# Computed effects of mutations in a minibinder against an ArsR/SmtB family transcription factor

## The starting design and how it sits

The target is an ArsR/SmtB family transcription factor from Actinomycetes, a member of a family of DNA-binding proteins best known for metal-responsive repressors. The binder is an 82-residue minibinder. Structures and binding effects alike are computed with models; none is measured.

Target sequence: MAVTFEALAHPVRQDILAELRARPRTVNELVDSLRISQPLASKHLRVLRDAGFVVAVPEAQKRRYALRPEAFAEVAQWLEPYRWMWEDRLDLLGAQLDEMKEEDEP

Starting design: SKKEKKELYEKKKEFYDIAKELQPILPEKLDDLIENGGDAKALAFVGDVYLKGPDIILAVINGDLETVDKALVKVKEMKAAA

Co-folded model of the target and the binder:
Amino acid sequence: MAVTFEALAHPVRQDILAELRARPRTVNELVDSLRISQPLASKHLRVLRDAGFVVAVPEAQKRRYALRPEAFAEVAQWLEPYRWMWEDRLDLLGAQLDEMKEEDEP
Amino acid sequence: SKKEKKELYEKKKEFYDIAKELQPILPEKLDDLIENGGDAKALAFVGDVYLKGPDIILAVINGDLETVDKALVKVKEMKAAA
Repeated sequence: MAVTFEALAHPVRQDILAELRARPRTVNELVDSLRISQPLASKHLRVLRDAGFVVAVPEAQKRRYALRPEAFAEVAQWLEPYRWMWEDRLDLLGAQLDEMKEEDEP
Repeated sequence: SKKEKKELYEKKKEFYDIAKELQPILPEKLDDLIENGGDAKALAFVGDVYLKGPDIILAVINGDLETVDKALVKVKEMKAAA
């Protein structure tokens, strides 16, 4: 899952996913819309496909890439337990602050 | 020194207040992402905050003024982007 999340951490991949959210596209359409090279687009699409964010469907002699929206829910659900870590550690900091304040009050 | 202890308290308190304001916003964004998948930028933001945030908080708990100053920059950036 950390590898899956890392796939989102690149601005070019975020731009590709935004384009695919609007509609499925070929590599050449992404090259044209994002003004990036075909090798770069293909490399990022491979990363996104391997991470499960896109699927490639053969279309004649080309591939049309589509976003797999379920992947986003899967990552979001994987992140839910980290909410408890936030709460726990904020509670610890709050207790420390209360103790520091009591030491300084007359 | 007493001045250094007060400054540390005030900076940790500022961090805490900002982080507490940010805490309830994140579950709302996660719920949106589960229901309306495909917002890669939003998921990257929320994920980065959730994965890094607990360590940043722990660093504030254990940190000196320099550490807390760095954490304040990070949490303010997170809040602004939220």

Two binder helices supply nearly all the contacts. Along helix 1, Tyr9, Lys13, Phe15 and Tyr16 meet the target's Leu90 to Lys101 stretch, while Leu26, Pro27, Leu30 and Ile34 run past Trp86, Arg83, Ala76 and Ala73. On helix 2, Leu43 and Leu51 sit among target residues Phe5, Leu8, Phe72, Val75, Trp78 and Leu79. Further along, Pro54, Asp55 and Ile57 gather around target Trp86 and Arg89, and Val60 and Ile61 reach Leu92 and Leu93. The surface is largely greasy, with arginines at its edges. Each design below carries two mutations and is compared with the baseline, the best design so far.

## The Arg83 edge and the Trp86–Arg89 patch

Design 1 combines p.Lys5Leu and p.Pro27Ser, both on helix 1. Predicted affinity increases, and this design becomes the baseline. Pro27 rests against target Arg83; Ser27 hydrogen-bonds to it instead. Residue 5 hardly reaches Met100 in either form. Nearby, Asp31 gains a salt bridge with Arg83. The polar serine probably suits the charged arginine better than proline does, though the pair is not separated.

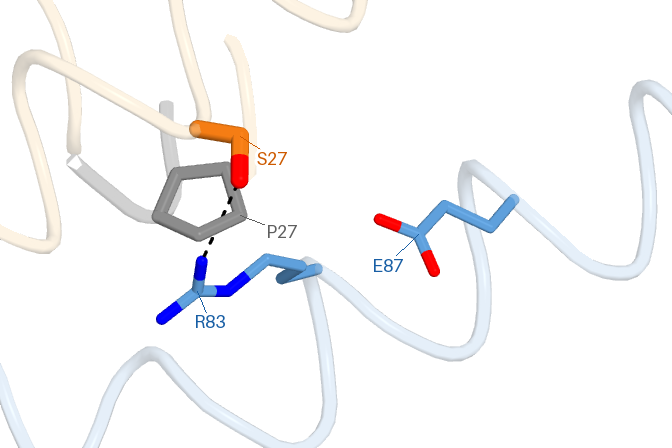
Close-up of p.Pro27Ser with target residues Arg83 and Glu87; the old side chain is gray, the new one orange and the target's residues blue. Only one of the repeated predictions is pictured each time, with dashes for its possible hydrogen bonds; the text follows the consensus of the predictions, so the two can differ.

Design 2 carries p.Gly38Asn, in the loop between the helices, and p.Pro54Lys, on helix 2. Predicted binding is greatly reduced, so the baseline stays. Pro54 touches target Met85, Trp86 and Arg89, and its backbone hydrogen-bonds to Arg89. Lys54 keeps Met85 and Arg89 but loses Trp86 and the backbone bond. A positive lysine beside an arginine is a likely part of the problem. Residue 38 makes only slight contact with Arg21 before and after, and its share of the loss is unknown.

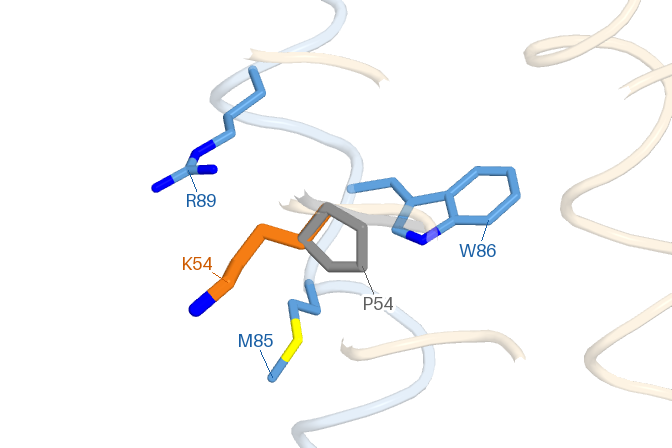
Close-up of p.Pro54Lys, the old binder laid onto the new pose, with target residues Met85, Trp86 and Arg89.

## The Leu92–Lys101 stretch

Design 3 pairs p.Val60Met with p.Ile61Tyr near the end of helix 2. Predicted binding is unchanged, and the baseline is kept. Met60 still meets target Leu93, as Val60 does. Tyr61 holds on to Leu92 and Leu93, adds side-chain contact with Gln96 and retains the backbone hydrogen bond to Gln96. The new side chains are larger yet still largely nonpolar, which may be why this area accepts them.

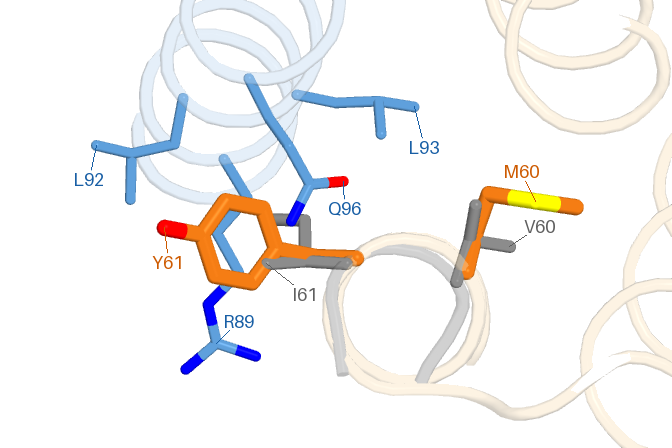
Close-up of p.Ile61Tyr and p.Val60Met with target residues Arg89, Leu92, Leu93 and Gln96.

In design 4, helix 1 takes p.Tyr9Ile and p.Leu26Ser. Predicted affinity decreases sharply, and the baseline does not move. In the baseline, Tyr9 covers target Leu97, Met100 and Lys101, while Leu26 lies against Trp86. The model does not place the mutated binder with confidence, so no new contacts can be read. The pair removes an aromatic ring and a greasy side chain, a plausible but undivided cause.

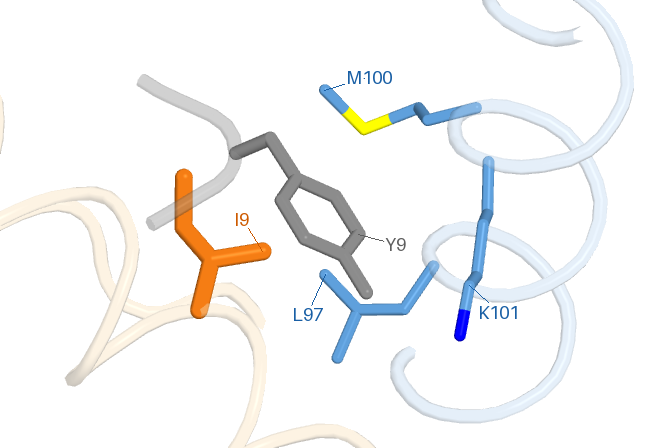
Close-up of p.Tyr9Ile, the variant laid onto the earlier design's pose, with target residues Leu97, Met100 and Lys101.

## The greasy core between the two helices

Design 5 introduces p.Leu30Tyr on helix 1 and p.Leu43Asp on helix 2. The computed result is a large drop in predicted binding, and the baseline stands. Leu30 touches target Ala76, Leu79 and Arg83; Leu43 is surrounded by Leu8, Phe72, Val75 and Ala76. With both changed, the model gives no dependable placement. Putting a negative charge among those nonpolar residues is the likelier harm, but the effect of Tyr30 cannot be told apart.

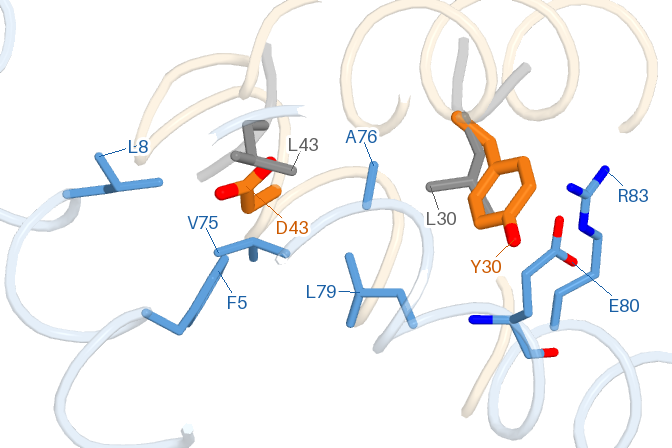
Close-up of p.Leu43Asp and p.Leu30Tyr, the variant laid onto the earlier design's pose, with target residues including Leu8, Val75, Ala76 and Leu79.

Design 6 has p.Lys12His and p.Asp31Trp, both on helix 1. Predicted affinity decreases, so the baseline is retained. Lys12 contacts target Leu93 and hydrogen-bonds to Gln96; His12 shifts to Leu97 and Met100 and loses that bond. Asp31 forms a salt bridge with Arg83, although Glu80 is also close. Trp31 settles on nothing in the target, and the neighboring Ser27 loses its hydrogen bond to Arg83. Losing the negative charge opposite Arg83 probably contributes.

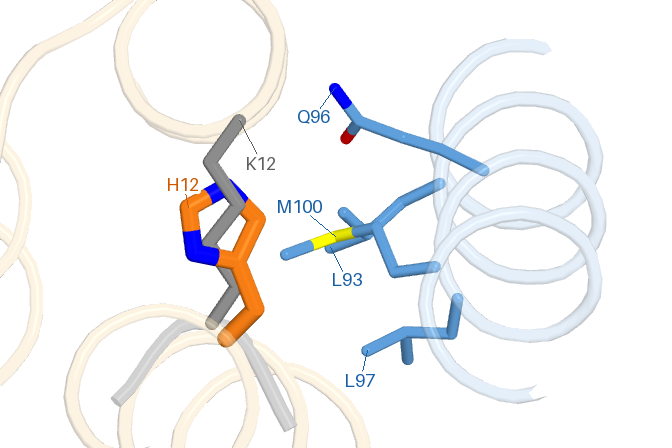
Close-up of p.Lys12His with target residues Leu93, Gln96, Leu97 and Met100.

Design 7 joins p.Tyr9Phe to p.Gln23Pro. Predicted binding holds level with the baseline, which is kept. Phe9 touches the same target residues as Tyr9: Leu97, Met100 and Lys101. Pro23 keeps Trp86 but gives up Glu87. Phenylalanine differs from tyrosine only by a hydroxyl, so the ring appears to do most of the work at position 9, unless the two mutations offset each other.

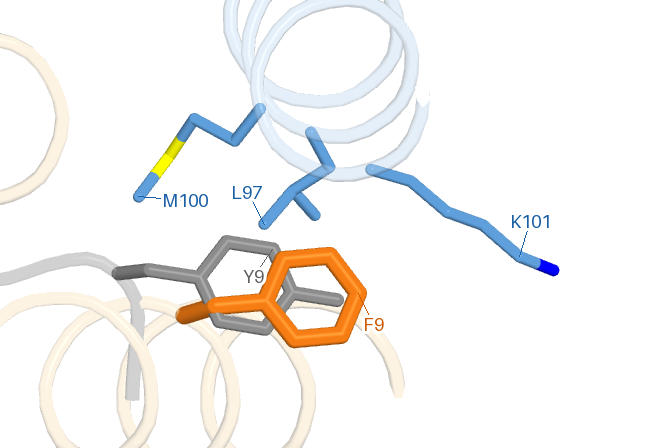
Close-up of p.Tyr9Phe with target residues Leu97, Met100 and Lys101.

With design 8 come p.Ser27Trp on helix 1 and p.Leu51Phe on helix 2. Predicted binding is reduced, and the baseline remains. Trp27 rests on target Arg83 and Trp84 and has a backbone hydrogen bond to Arg83, in place of the bond Ser27 makes. Leu51 touches Phe5, Trp78, Leu79 and Tyr82, whereas Phe51 keeps only Trp78 and Tyr82. The larger ring may fit poorly where leucine reaches all four, but Trp27 could also be responsible.

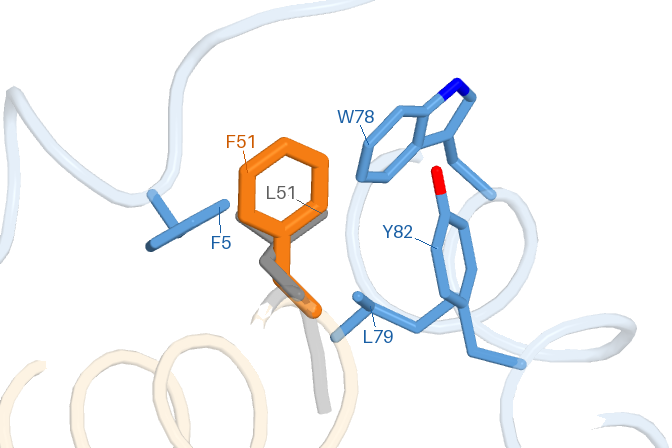
Close-up of p.Leu51Phe with target residues Phe5, Trp78, Leu79 and Tyr82.

## Helix 1 beside Ala76, Trp86 and Leu90

Design 9 contains p.Gln23Asn and p.Ile34Leu. Predicted affinity increases, and the baseline now includes both mutations. Gln23 lies against target Trp86 and Glu87, while Asn23 hydrogen-bonds to Trp86. Leu34 touches Ala76 and Gln77, just as Ile34 does. Elsewhere, Ala19 gains Trp86 and Asp39 gains Arg21. The new hydrogen bond is a reasonable source of the gain, though Leu34 may contribute.

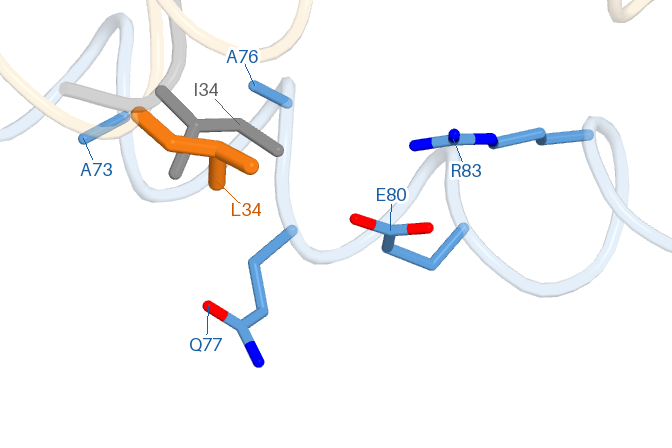
Close-up of p.Ile34Leu with target residues Ala73, Ala76, Gln77, Glu80 and Arg83.

Design 10 is built with p.Leu8Met and p.Lys20Leu. Predicted binding is unchanged, leaving the baseline in place. Met8 makes firmer contact with target Met100 than Leu8 does, while residue 20 only grazes Leu90 in both forms. Both sites touch the target lightly, which probably limits what a new side chain can do there.

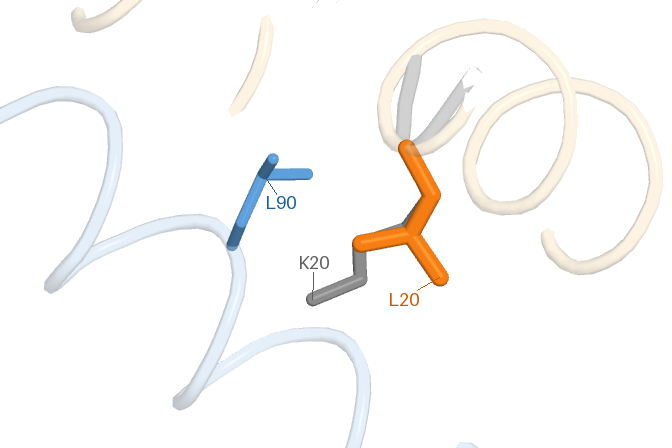
Close-up of p.Lys20Leu with target residue Leu90.

## Helix 2 over Phe5, Leu8 and Val75

Design 11 brings in p.Leu5Ile and p.Leu43Phe. Predicted affinity decreases, and the baseline is not replaced. Leu43 touches target Phe5, Leu8, Phe53, Phe72 and Val75. Phe43 loses Phe53 but gains Ala76 and Leu79, so its contacts alone do not account for the drop. Residue 5 remains at the fringe near Met100. The bulkier ring may strain a site that leucine fills well.

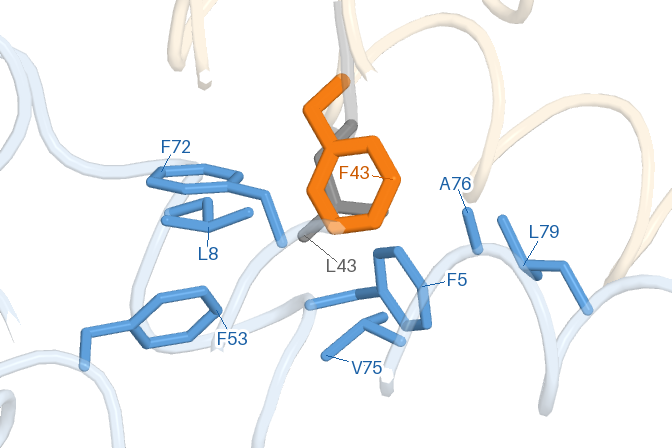
Close-up of p.Leu43Phe with target residues including Phe5, Leu8, Phe53, Phe72 and Val75.

Design 12 places p.Gly47Ala on helix 2 and p.Lys70Glu on helix 3. Predicted binding is essentially unchanged, and the baseline stays as it is. Ala47 rests more firmly on target Phe5 and Leu79 than Gly47 does, but Leu43 loses Phe5. Residue 70 has no lasting contact with the target in either form. The small gain and loss may simply cancel.

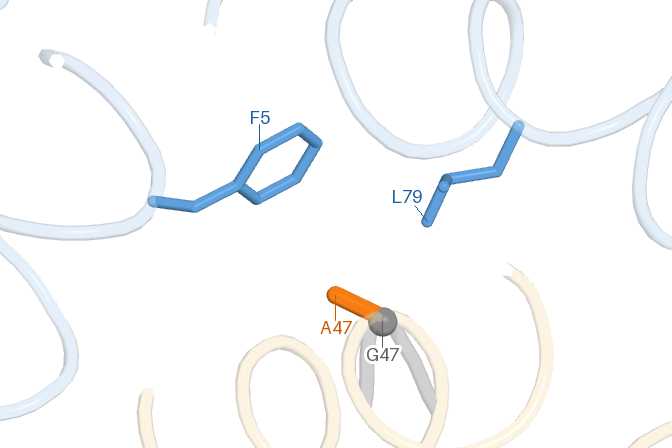
Close-up of p.Gly47Ala with target residues Phe5 and Leu79.

Design 13 sets p.Tyr9Glu on helix 1 alongside p.Lys41Phe on helix 2. Predicted binding is greatly reduced, and the baseline holds. Tyr9 covers target Leu97, Met100 and Lys101, and Lys41 touches Gln14. The model cannot place the variant reliably. Replacing an aromatic ring with a charged side chain against Leu97 and Met100 is a likely cause, but Phe41 is not cleared.

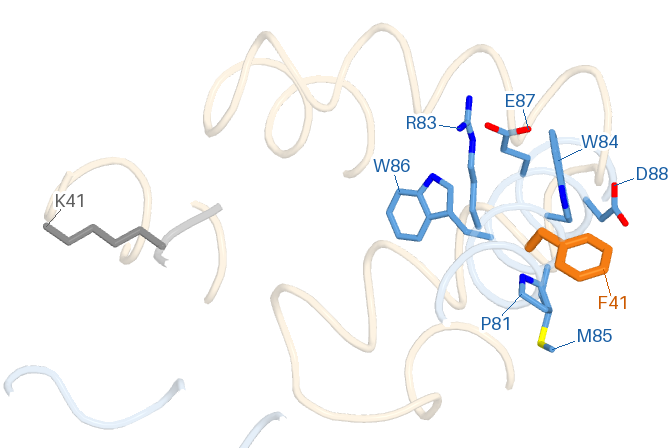
Close-up of p.Lys41Phe, the variant laid onto the earlier design's pose, with target residues including Arg83, Trp84, Met85 and Trp86.

## Around Trp78, Tyr82 and Trp86

Design 14 holds p.Asn23Leu and p.Leu51Lys. Predicted affinity decreases, so neither mutation is carried forward. Leu23 still touches target Trp86 but loses the hydrogen bond that Asn23 makes. Lys51 keeps Phe5 and Tyr82 and forms a salt bridge with target Glu6, yet gives up Trp78 and Leu79. The new charge pair seems not to repay what is lost, though the two sites cannot be separated.

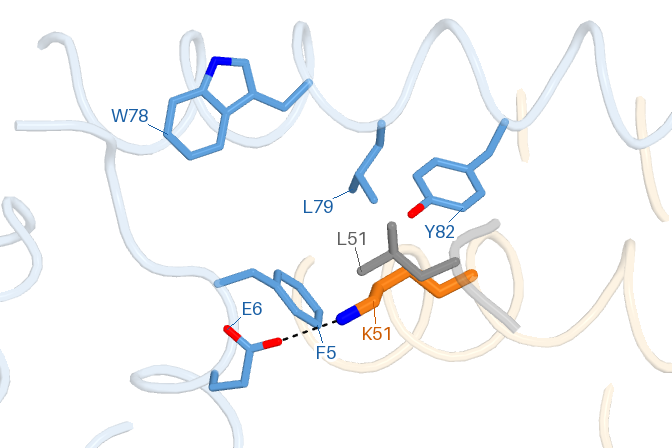
Close-up of p.Leu51Lys with target residues Phe5, Glu6, Trp78, Leu79 and Tyr82.

Design 15 brings together p.Leu22Val on helix 1 and p.Pro54Met on helix 2. Predicted binding is reduced, and the baseline persists. Val22 still meets target Trp86. Met54 keeps Met85, Trp86, Arg89 and the backbone hydrogen bond to Arg89, and even adds Tyr82. Asn23, however, exchanges its hydrogen bond to Trp86 for plain contact, and Asp39 loses Arg21. These indirect losses may matter; the contacts at the mutated sites do not explain the result.

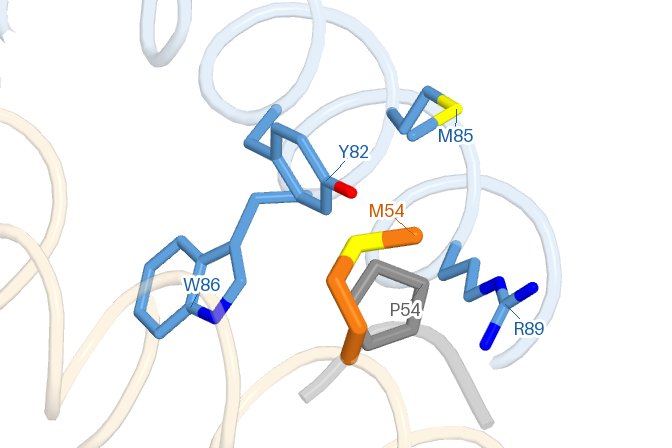
Close-up of p.Pro54Met with target residues Tyr82, Met85, Trp86 and Arg89.

## From Leu8 and Ala9 to the Glu80 edge

Design 16 features p.Asp32Asn on helix 1 and p.Ala44Met on helix 2. Predicted affinity increases, and the pair enters the baseline. Ala44 only skims target Leu8 and Gln14; Met44 rests squarely on Leu8 and Ala9. Residue 32 stays at the margin of Arg21 in both forms, and Leu43 gives up Phe5 and Phe53. Methionine's longer greasy side chain probably covers more nonpolar surface, though any part played by Asn32 is unresolved.

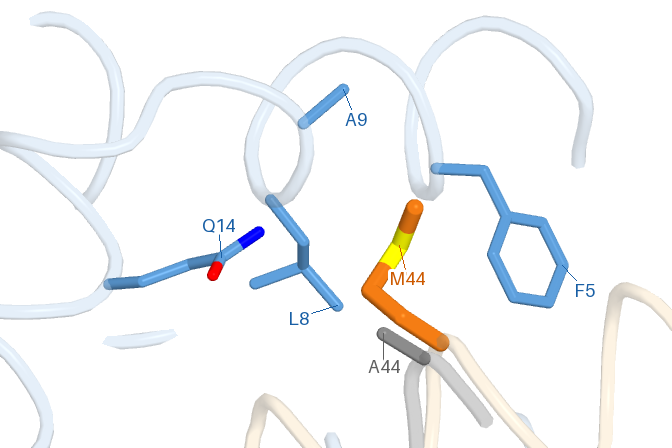
Close-up of p.Ala44Met with target residues Phe5, Leu8, Ala9 and Gln14.

Design 17 tests p.Ala19Gln and p.Leu30Glu, both on helix 1. Predicted affinity decreases sharply, and the baseline is left alone. Ala19 sits against target Trp86 and Leu90, and Leu30 against Ala76, Leu79 and Arg83. No trustworthy placement emerges for the variant. Both mutations put polar groups where small or greasy ones sit, which is a likely cause, though not one that can be assigned to either site.

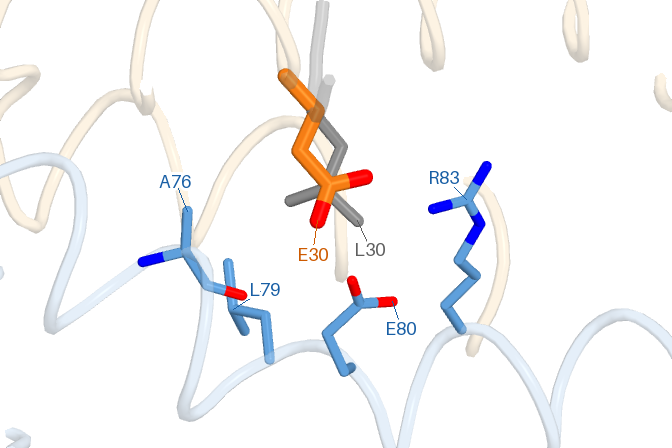
Close-up of p.Leu30Glu, the variant laid onto the earlier design's pose, with target residues Ala76, Leu79, Glu80 and Arg83.

Design 18 unites p.Lys12Ala and p.Leu34Lys. Predicted binding is unchanged, and the baseline is kept. Ala12 loses the hydrogen bond to target Gln96 and most contact with Leu93. Lys34 keeps Ala76 and Gln77 and gains a salt bridge with Glu80, but sits near the like-charged Arg83. Gains at one site may offset losses at the other.

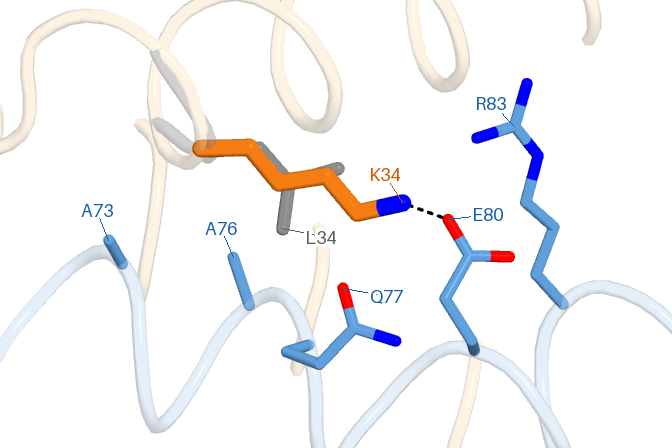
Close-up of p.Leu34Lys with target residues Ala73, Ala76, Gln77, Glu80 and Arg83.

## The final design

The best design overall is design 16, which carries p.Lys5Leu, p.Gln23Asn, p.Pro27Ser, p.Asp32Asn, p.Ile34Leu and p.Ala44Met. Its predicted affinity is far higher than that of the starting design, and its modelled interface is confident.

Final design: SKKELKELYEKKKEFYDIAKELNPILSEKLDNLLENGGDAKALMFVGDVYLKGPDIILAVINGDLETVDKALVKVKEMKAAA

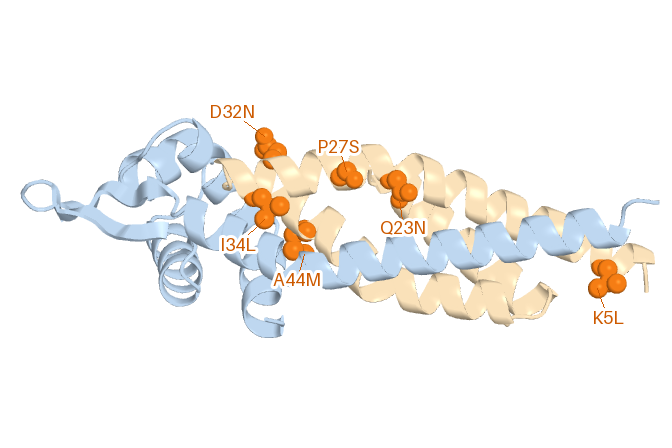
The whole final complex, with the target in pale blue, the binder in pale orange and the side chains that differ from the start as orange spheres.

## What this target wants from a binder

The predictions favor a greasy core with polar partners at its rim. At position 9, an aromatic side chain suits target Leu97 and Met100: phenylalanine does as well as tyrosine, while the designs with isoleucine or glutamate fall sharply, each alongside a second mutation. Leucine is the best choice tried at positions 30, 43 and 51. Polar or charged replacements there accompany losses, and so do larger aromatic ones, although every case is paired. Methionine at position 44 accompanies a gain over target Leu8 and Ala9.

Near target Arg83 and Trp86, small polar side chains look useful: Ser27 and Asn23 both arrive in improved designs with new hydrogen bonds. Asp31 offers Arg83 an opposite charge, and the one design that removes it fares worse. Proline is worth keeping at position 54, since the designs with lysine or methionine both lose predicted affinity, the lysine one heavily.

Other positions are more forgiving. Residues 60 and 61 accept larger, mostly nonpolar side chains, and position 34 accepts isoleucine, leucine and, in one paired design, lysine. What the predictions advise against is burying charge in the core, crowding it with rings, or trading broad greasy contact for a single salt bridge. Because every design changes two residues at once, these lessons are best treated as leads for single-mutation tests.